The site on HypA, a hydrogenase maturation nickel metallochaperone from Butyricicoccus, posed a problem of mixed chemistry. Its largely helical surface placed phenylalanine and isoleucine beside glutamines and charged residues, so an antibody Fv had to cover nonpolar groups while accommodating their polar neighbours. All structures and effects described here were computed, with each outcome resting on a rating of a predicted interface and none on measurement.

Target sequence: MHEGAVCREILLIAERAAQQHGIRDITGITLAVGAQSCVNPAQLQFFFEIAKQGTQASHAVLTIEQDDTITGARQEFVRGIEGD

Starting Fv: VH: QVQLQQSDAELVKPGASVKISCKASGYTFTYDFVHWAKQKPEQGLEWIGYIFTVNGVTKYNEKFKGKATLTADKSSSTAYMQLNSLTSEDSAVYFCKRNISSHWGQGTTLTVSS VL: DIQMTQSPASLSVSVGETVTITCRASENVDGFLAWYQQKQGKSPQLLVYAEGTRADGVPSRFSGSGSGTQYSLKINSLQSEDFGSYYCQHLSQFPLTFGGGTRLEIK

Backbone model:
Amino acid sequence: MHEGAVCREILLIAERAAQQHGIRDITGITLAVGAQSCVNPAQLQFFFEIAKQGTQASHAVLTIEQDDTITGARQEFVRGIEGD
Amino acid sequence: QVQLQQSDAELVKPGASVKISCKASGYTFTYDFVHWAKQKPEQGLEWIGYIFTVNGVTKYNEKFKGKATLTADKSSSTAYMQLNSLTSEDSAVYFCKRNISSHWGQGTTLTVSS
Amino acid sequence: DIQMTQSPASLSVSVGETVTITCRASENVDGFLAWYQQKQGKSPQLLVYAEGTRADGVPSRFSGSGSGTQYSLKINSLQSEDFGSYYCQHLSQFPLTFGGGTRLEIK
Repeated sequence: MHEGAVCREILLIAERAAQQHGIRDITGITLAVGAQSCVNPAQLQFFFEIAKQGTQASHAVLTIEQDDTITGARQEFVRGIEGD
Repeated sequence: QVQLQQSDAELVKPGASVKISCKASGYTFTYDFVHWAKQKPEQGLEWIGYIFTVNGVTKYNEKFKGKATLTADKSSSTAYMQLNSLTSEDSAVYFCKRNISSHWGQGTTLTVSS
Repeated sequence: DIQMTQSPASLSVSVGETVTITCRASENVDGFLAWYQQKQGKSPQLLVYAEGTRADGVPSRFSGSGSGTQYSLKINSLQSEDFGSYYCQHLSQFPLTFGGGTRLEIK
């Protein structure tokens, strides 16, 4: 549902960042979520494990961090990626 | 090699409880979703729920709330499903599985005999 | 709950034939769907997930396709080891319901 769409967006952002930084295999993605986010972290992790298959991030671990300093309408941000 | 080893078949009386184990090896258990499913001989598969081994958060199919309780023990890399107030309708093969990987446990047959 | 209608319920075919099994979801599952093979007496095994990605070690004669509410598993040039039961499962929302299954019998 909502979490599935968030996961697909996360992967697009991570792949673009990987291209910009010469990363071929994304091993980590950090997502920051604000207090106003509708995202359930456990459900997001579940849908991420599905959505990452067949992508540059198929080996990636998603780390979800609560960040109560996030304000405004957008409540989910890719904070960084890691990889080789 | 990744392996999920389930506990042995159980023969129990109505009204009893049973706890089925699912011991993982060959991967890092603390970063996984362990799912449980039920299969009756003449029926297909039913999803029971999962446990997220990182923090013990569970999600249940509403049909199994109150029937099934999922737990996990990180130190032994073992997930558990307890089934309560057993009736003949609970007689089935129960599987554990890793999230979307191809690794399923071998199944545990539960027979509830009146 | 999303209902998964799987067809056919059973099928009797010869080695070398091409088989298509379908699943229709009662609402959009957005490509969050898996296909499993279960040989008699064994646990299910993942064949295909997402929008057609084969699991490791699955032969290329297995292919998945579909979108929205309609999905198919195709088996080209059926082999004797392919008989058994096949299930779809949506992974779009909870509960994660399975299709009713397709029993594939070799003539």

Residues were numbered sequentially along each chain, and those marked heavy or light belong to the antibody. In the starting model, heavy Phe33, His35 and Asn99 and light Phe94 and Leu96 surrounded target Phe46, while heavy Ile100 and light Phe32 and Leu91 met target Ile50.

## Variant 1: light F32W

Light F32W was predicted to be advantageous relative to the starting design. In CDR-L1, Phe32 had packed against target Gly4, Arg8, Ile50 and Ala51. Tryptophan kept these contacts and reached target Phe47, which light Phe94 no longer touched. The larger ring probably covered this mostly nonpolar patch more fully, and the variant became the running best.

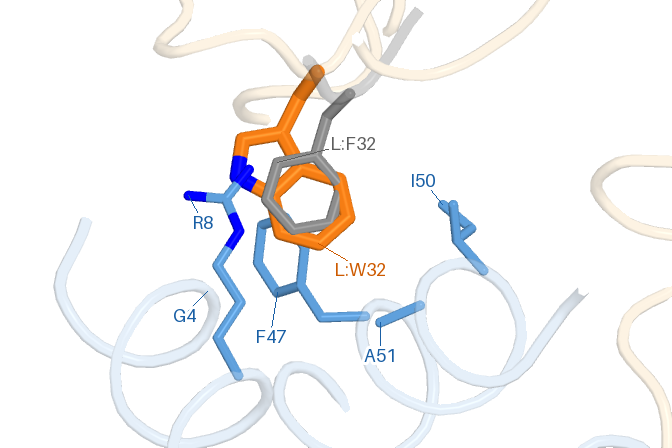
Light F32W near target Gly4, Arg8, Phe47, Ile50 and Ala51, with the old side chain gray, the new one orange and target residues blue. The close-ups each come from a single predicted structure, whose polar contacts are dashed; the discussion ignores those that don't recur across predictions.

## Variant 2: heavy N99T

With heavy N99T, the design was expected to be a stronger binder. Asn99 in CDR-H3 had packed only on target Phe46, whereas threonine also met target Glu49 and Ile50, and heavy Ile100 gained contact with target Gln53. A branched side chain with a methyl group plausibly suited these surroundings better than an amide. The replacement was kept.

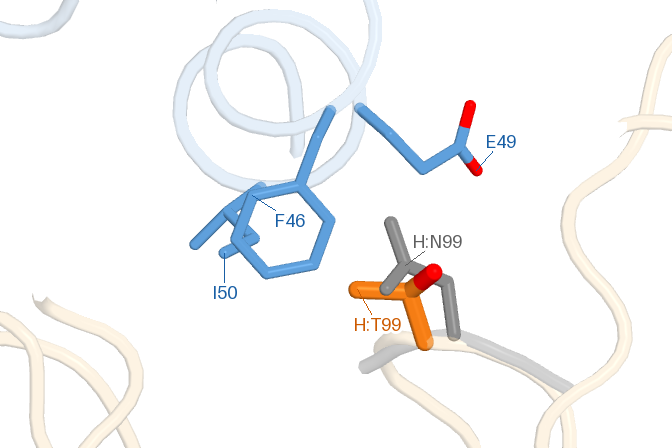
Heavy N99T beside target Phe46, Glu49 and Ile50.

## Variant 3: heavy F52Y

Heavy F52Y was predicted to be damaging. The CDR-H2 ring still packed on target Gln45 and now formed a hydrogen bond to it. However, heavy Tyr31 lost its hydrogen bond to the backbone of target Leu62, heavy Thr99 left target Glu49, and heavy Ile100 left target Gln53. Accommodating the hydroxyl apparently cost more than it returned, so Phe52 stayed.

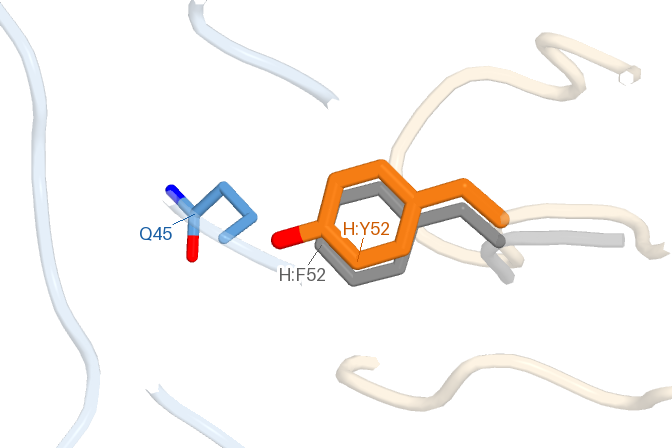
Heavy F52Y beside target Gln45.

## Variant 4: light D30G

The replacement light D30G was predicted to be tolerated, leaving the design about level with the running best. Asp30 in CDR-L1 had only grazed target Met1, and glycine instead made a backbone hydrogen bond to target Arg8. That bond needed no side chain but brought no evident benefit. Aspartate was retained.

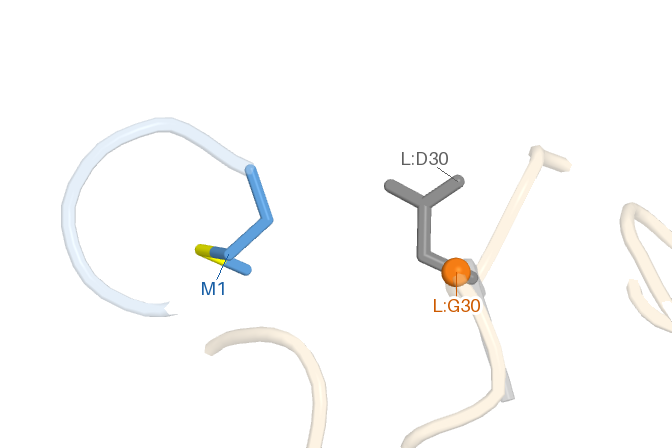
Light D30G near target Met1.

## Variant 5: heavy N55D

Heavy N55D gave a variant expected to be a stronger binder. Neither residue at this CDR-H2 position made steady contact with the target, although heavy Tyr31 gained packing on target Gln45. Direct contacts did not explain the result, and an effect on loop shape or charge was only a possibility. Asp55 was carried forward.

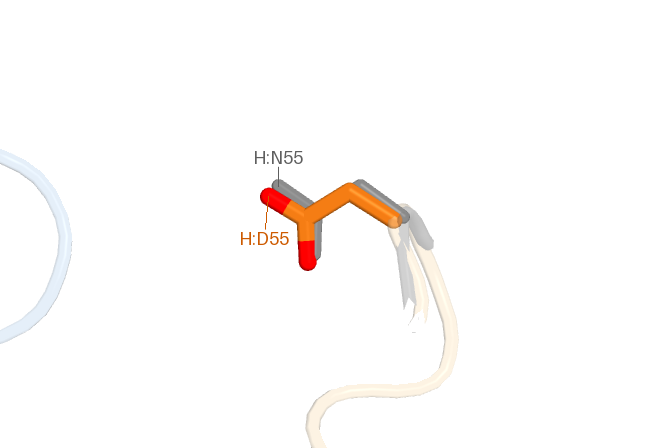
Heavy N55D, with no target residue close enough to be drawn.

## Variant 6: heavy F52Y

Tested again with heavy Asp55 present, heavy F52Y was predicted to be severely damaging. Tyrosine packed on target Gln45 as phenylalanine had, this time without a hydrogen bond. Heavy Tyr31 lost its packing and hydrogen bond with target Gln45 and its bond to the target Leu62 backbone. Both tests suggested that a hydroxyl here disturbed heavy Tyr31, and the replacement was dropped.

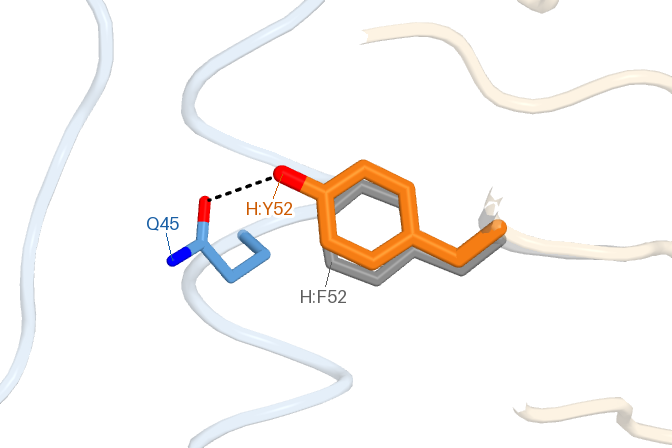
Heavy F52Y in the Asp55 background, beside target Gln45.

## Variant 7: light D30Q + L96I

The light D30Q + L96I variant was expected to be a weaker binder. In the running best, Asp30 now packed on target Met1 and made a salt bridge and a backbone hydrogen bond with target Arg8. Glutamine exchanged these for a hydrogen bond to the target Met1 backbone. In CDR-L3, Ile96 packed on target Phe46 as leucine had, and light Leu91 gained the same contact. Either the lost charge or the altered branching could have been responsible, although glycine had earlier been tolerated at light position 30. Neither replacement was kept.

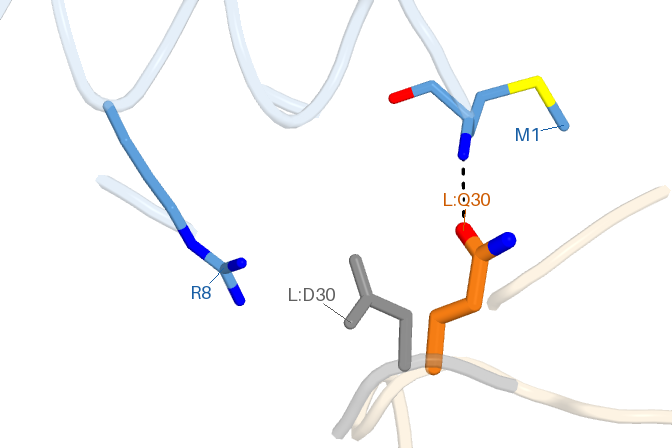
Light D30Q near target Met1 and Arg8.

## Variant 8: heavy F33T + light Y49Q

Together, heavy F33T + light Y49Q were predicted to be highly damaging. Heavy Phe33 in CDR-H1 had covered target Gln45, Phe46 and Glu49, and light Tyr49, a framework residue, had rested on target Gln53. The variant could not be placed reliably on the target. Removing broad aromatic surfaces was a plausible cause, but the two effects could not be separated. Both rings were retained.

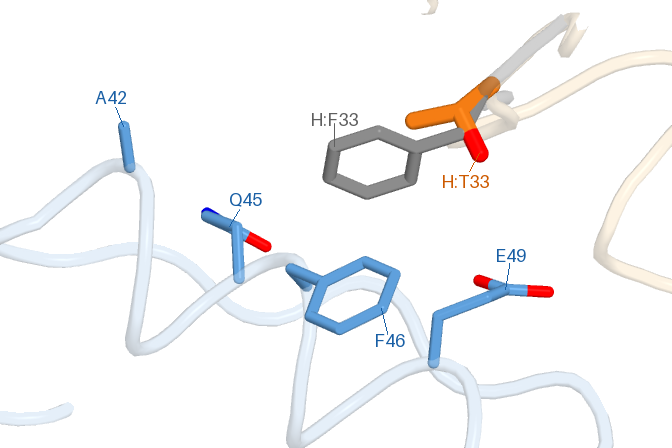
Heavy F33T, with the variant laid onto the earlier design's pose, near target Ala42, Gln45, Phe46 and Glu49.

## Variant 9: light F94P

Light F94P was predicted to be advantageous. Phe94 in CDR-L3 had packed on target Phe46, whereas proline only brushed target Gln43. Heavy Tyr50 and light Leu91 now met target Phe46, and light Ser92 gained a backbone hydrogen bond to target Gln43, although heavy Thr99 lost target Glu49. The compact, rigid residue may have shaped the loop and let its neighbours approach. This variant became the running best.

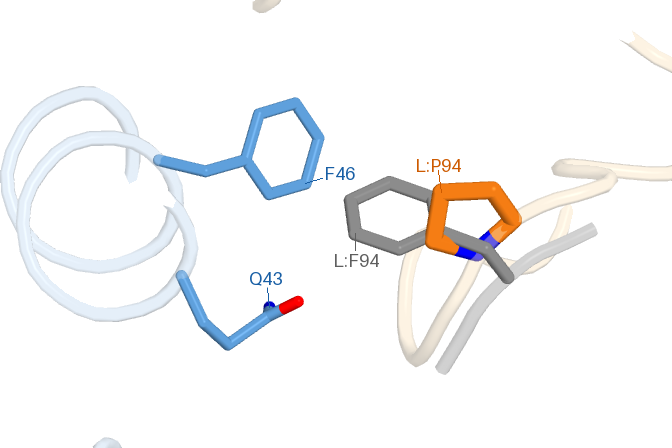
Light F94P near target Gln43 and Phe46.

## Variant 10: heavy V54Y + light S92F

A stronger binder was expected from heavy V54Y + light S92F. Heavy Val54 in CDR-H2 had lacked steady target contact, but tyrosine reached target Val61. Light Phe92 in CDR-L3 preserved serine's backbone hydrogen bond to target Gln43 and added packing on target Met1 and Phe47. Each ring covered additional nonpolar surface, though neither could be credited alone. Both were carried forward.

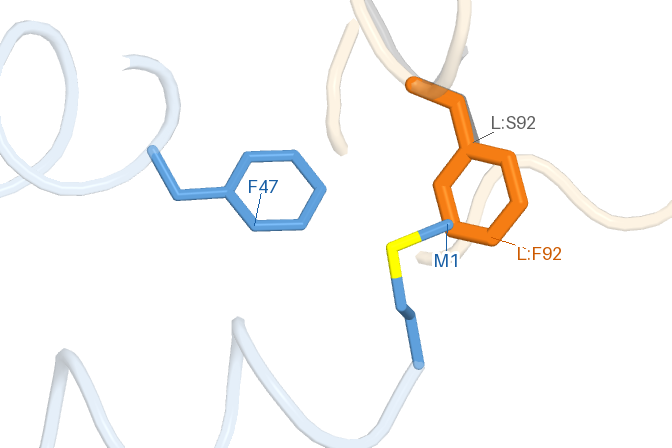
Light S92F beside target Met1 and Phe47.

## Variant 11: heavy Y31G + light L96W

The combination heavy Y31G + light L96W was expected to be a far weaker binder. Heavy Tyr31 in CDR-H1 had packed on target Gln45 and Val61 and hydrogen-bonded to target Gln45 and the Leu62 backbone, while light Leu96 had met target Phe46. No dependable binding geometry emerged for the variant. Glycine removed an anchoring side chain and tryptophan may have crowded the centre, but their shares were unresolved. The pair was discarded.

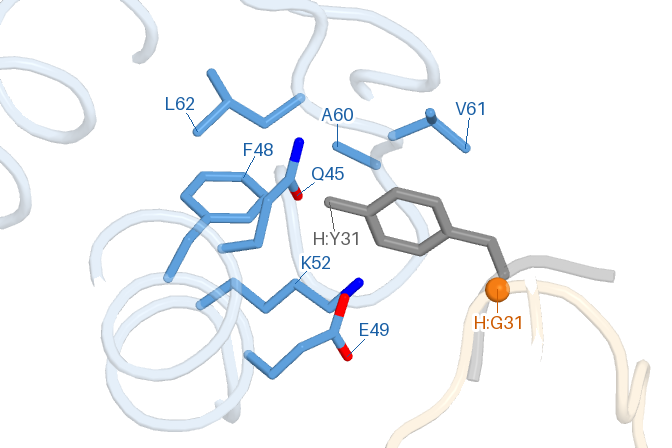
Heavy Y31G near target Gln45, Phe48, Glu49, Lys52, Ala60, Val61 and Leu62.

## Variant 12: light L96M

Light L96M was predicted to be damaging. Methionine packed on target Phe46 just as leucine had, so the contacts offered no explanation. Leucine's shape may simply have fitted better, consistent with the isoleucine and tryptophan variants, and it was retained.

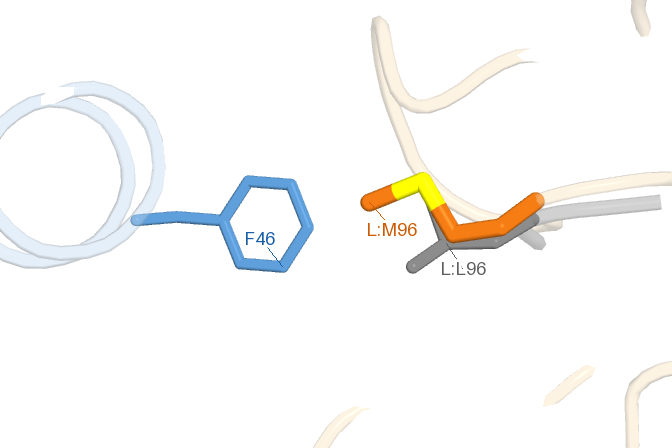
Light L96M beside target Phe46.

## Variant 13: heavy R98E

Heavy R98E produced a variant expected to be a much weaker binder. Arg98 in CDR-H3 had only skimmed target Glu49, and glutamate made no steady target contact. Yet the Fv shifted on the target, and heavy Tyr31 lost its interactions with target Gln45 and the Leu62 backbone. Arginine may have supported the loops or offset the like charges of heavy Asp32 and target Glu49, which another acid would have compounded. Arg98 stayed.

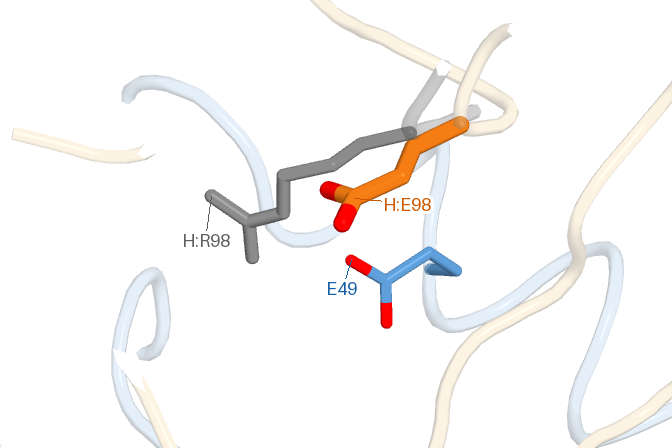
Heavy R98E near target Glu49.

## Variant 14: heavy R98P + light F92Y

For heavy R98P + light F92Y, the change was predicted to be severely damaging. Proline gave up arginine's marginal contact with target Glu49 and removed its charge. Light Tyr92 kept target Met1 but lost phenylalanine's packing on target Phe47 and the backbone hydrogen bond to target Gln43. The result agreed with a supporting role for heavy Arg98, although the added hydroxyl could also have contributed. Neither replacement was adopted.

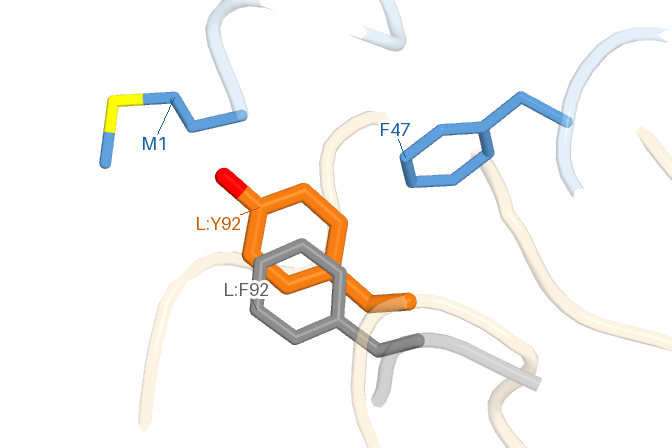
Light F92Y near target Met1 and Phe47.

## Variant 15: heavy Y31L

With heavy Y31L, a far weaker binder was expected. Leucine scarcely reached target Gln45 and Val61 and could not reproduce tyrosine's hydrogen bonds. Heavy Phe33 lost target Glu49, and heavy Tyr54 lost target Val61. New packing of heavy Phe52 on target Ala42 and light Trp32 on target Gly4 evidently did not compensate, nor did the separation of heavy Asp32 from target Glu49. Hydrophobicity alone appeared insufficient, and Tyr31 was retained.

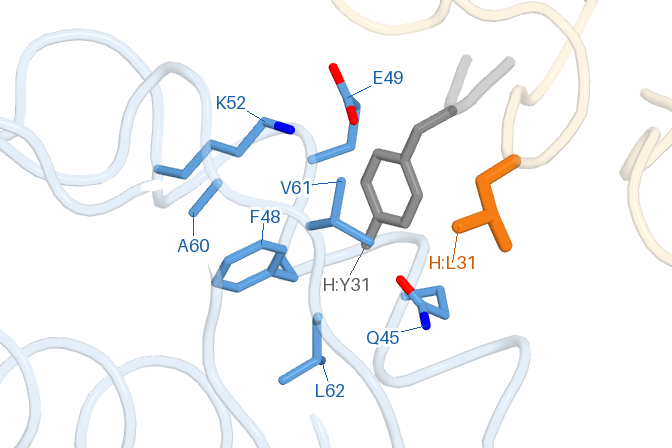
Heavy Y31L near target Gln45, Phe48, Glu49, Lys52, Ala60, Val61 and Leu62.

## Variant 16: heavy Y31R

Heavy Y31R was predicted to be highly damaging. Arginine packed on target Val61 but hydrogen-bonded to the backbone of target His59 in place of tyrosine's partners, target Gln45 and Leu62. Heavy Tyr54 lost target Val61 and light Phe92 lost target Phe47, while light Trp32 gained target Gly4. The position seemed to need tyrosine's particular combination of ring and hydroxyl, so the running best was unchanged.

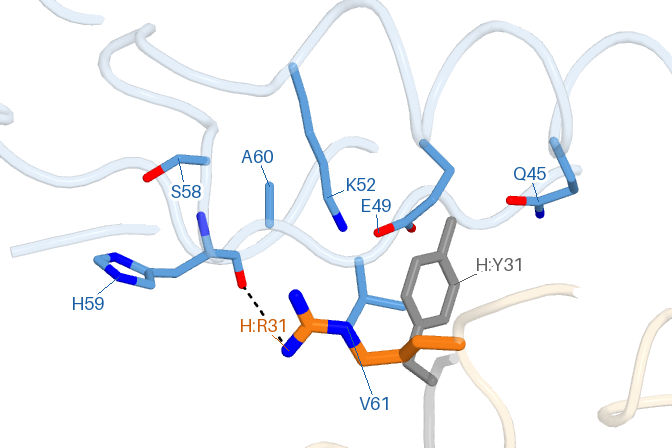
Heavy Y31R near target Gln45, Glu49, Lys52, Ser58, His59, Ala60 and Val61.

## What the predictions favored

The best design was variant 10, carrying heavy V54Y + N55D + N99T and light F32W + S92F + F94P. It was expected to be a far stronger binder than the starting Fv, and its interface was modelled with confidence.

Final Fv: VH: QVQLQQSDAELVKPGASVKISCKASGYTFTYDFVHWAKQKPEQGLEWIGYIFTYDGVTKYNEKFKGKATLTADKSSSTAYMQLNSLTSEDSAVYFCKRTISSHWGQGTTLTVSS VL: DIQMTQSPASLSVSVGETVTITCRASENVDGWLAWYQQKQGKSPQLLVYAEGTRADGVPSRFSGSGSGTQYSLKINSLQSEDFGSYYCQHLFQPPLTFGGGTRLEIK

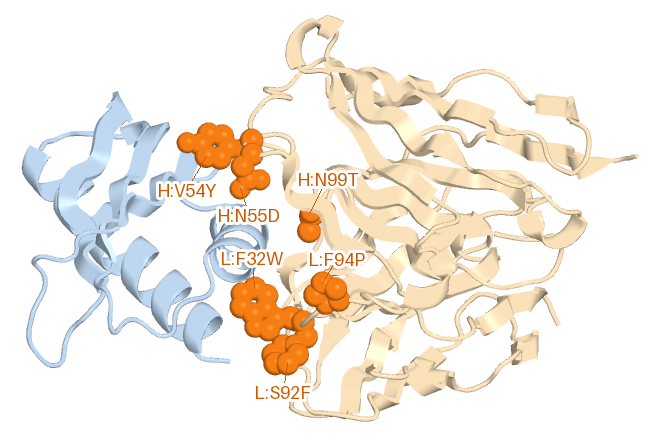
The final complex, with the target pale blue, the binder pale orange and side chains that differ from the start shown as orange spheres.

The predictions favored close, largely nonpolar coverage of target Phe46, Phe47 and Ile50. Heavy Phe33, His35, Tyr50 and Thr99 and light Leu91 and Leu96 enclosed target Phe46, with compact light Pro94 nearby. Large aromatics at light positions 32 and 92 covered target Phe47, while heavy Ile100 helped cover target Ile50. At the edges, heavy Tyr54 met target Val61 and light Tyr49 met target Gln53. Heavy Tyr31 supplied both packing and hydrogen bonds around target Gln45 and Leu62, and heavy Arg98 and Asp55 were preferred despite little or no direct contact.

The changes to avoid were a hydroxyl on heavy Phe52, loss of heavy Tyr31 or Arg98, exchange of light Leu96, and joint removal of the rings at heavy 33 and light 49. A new hydrogen bond was not enough when established contacts were lost in exchange.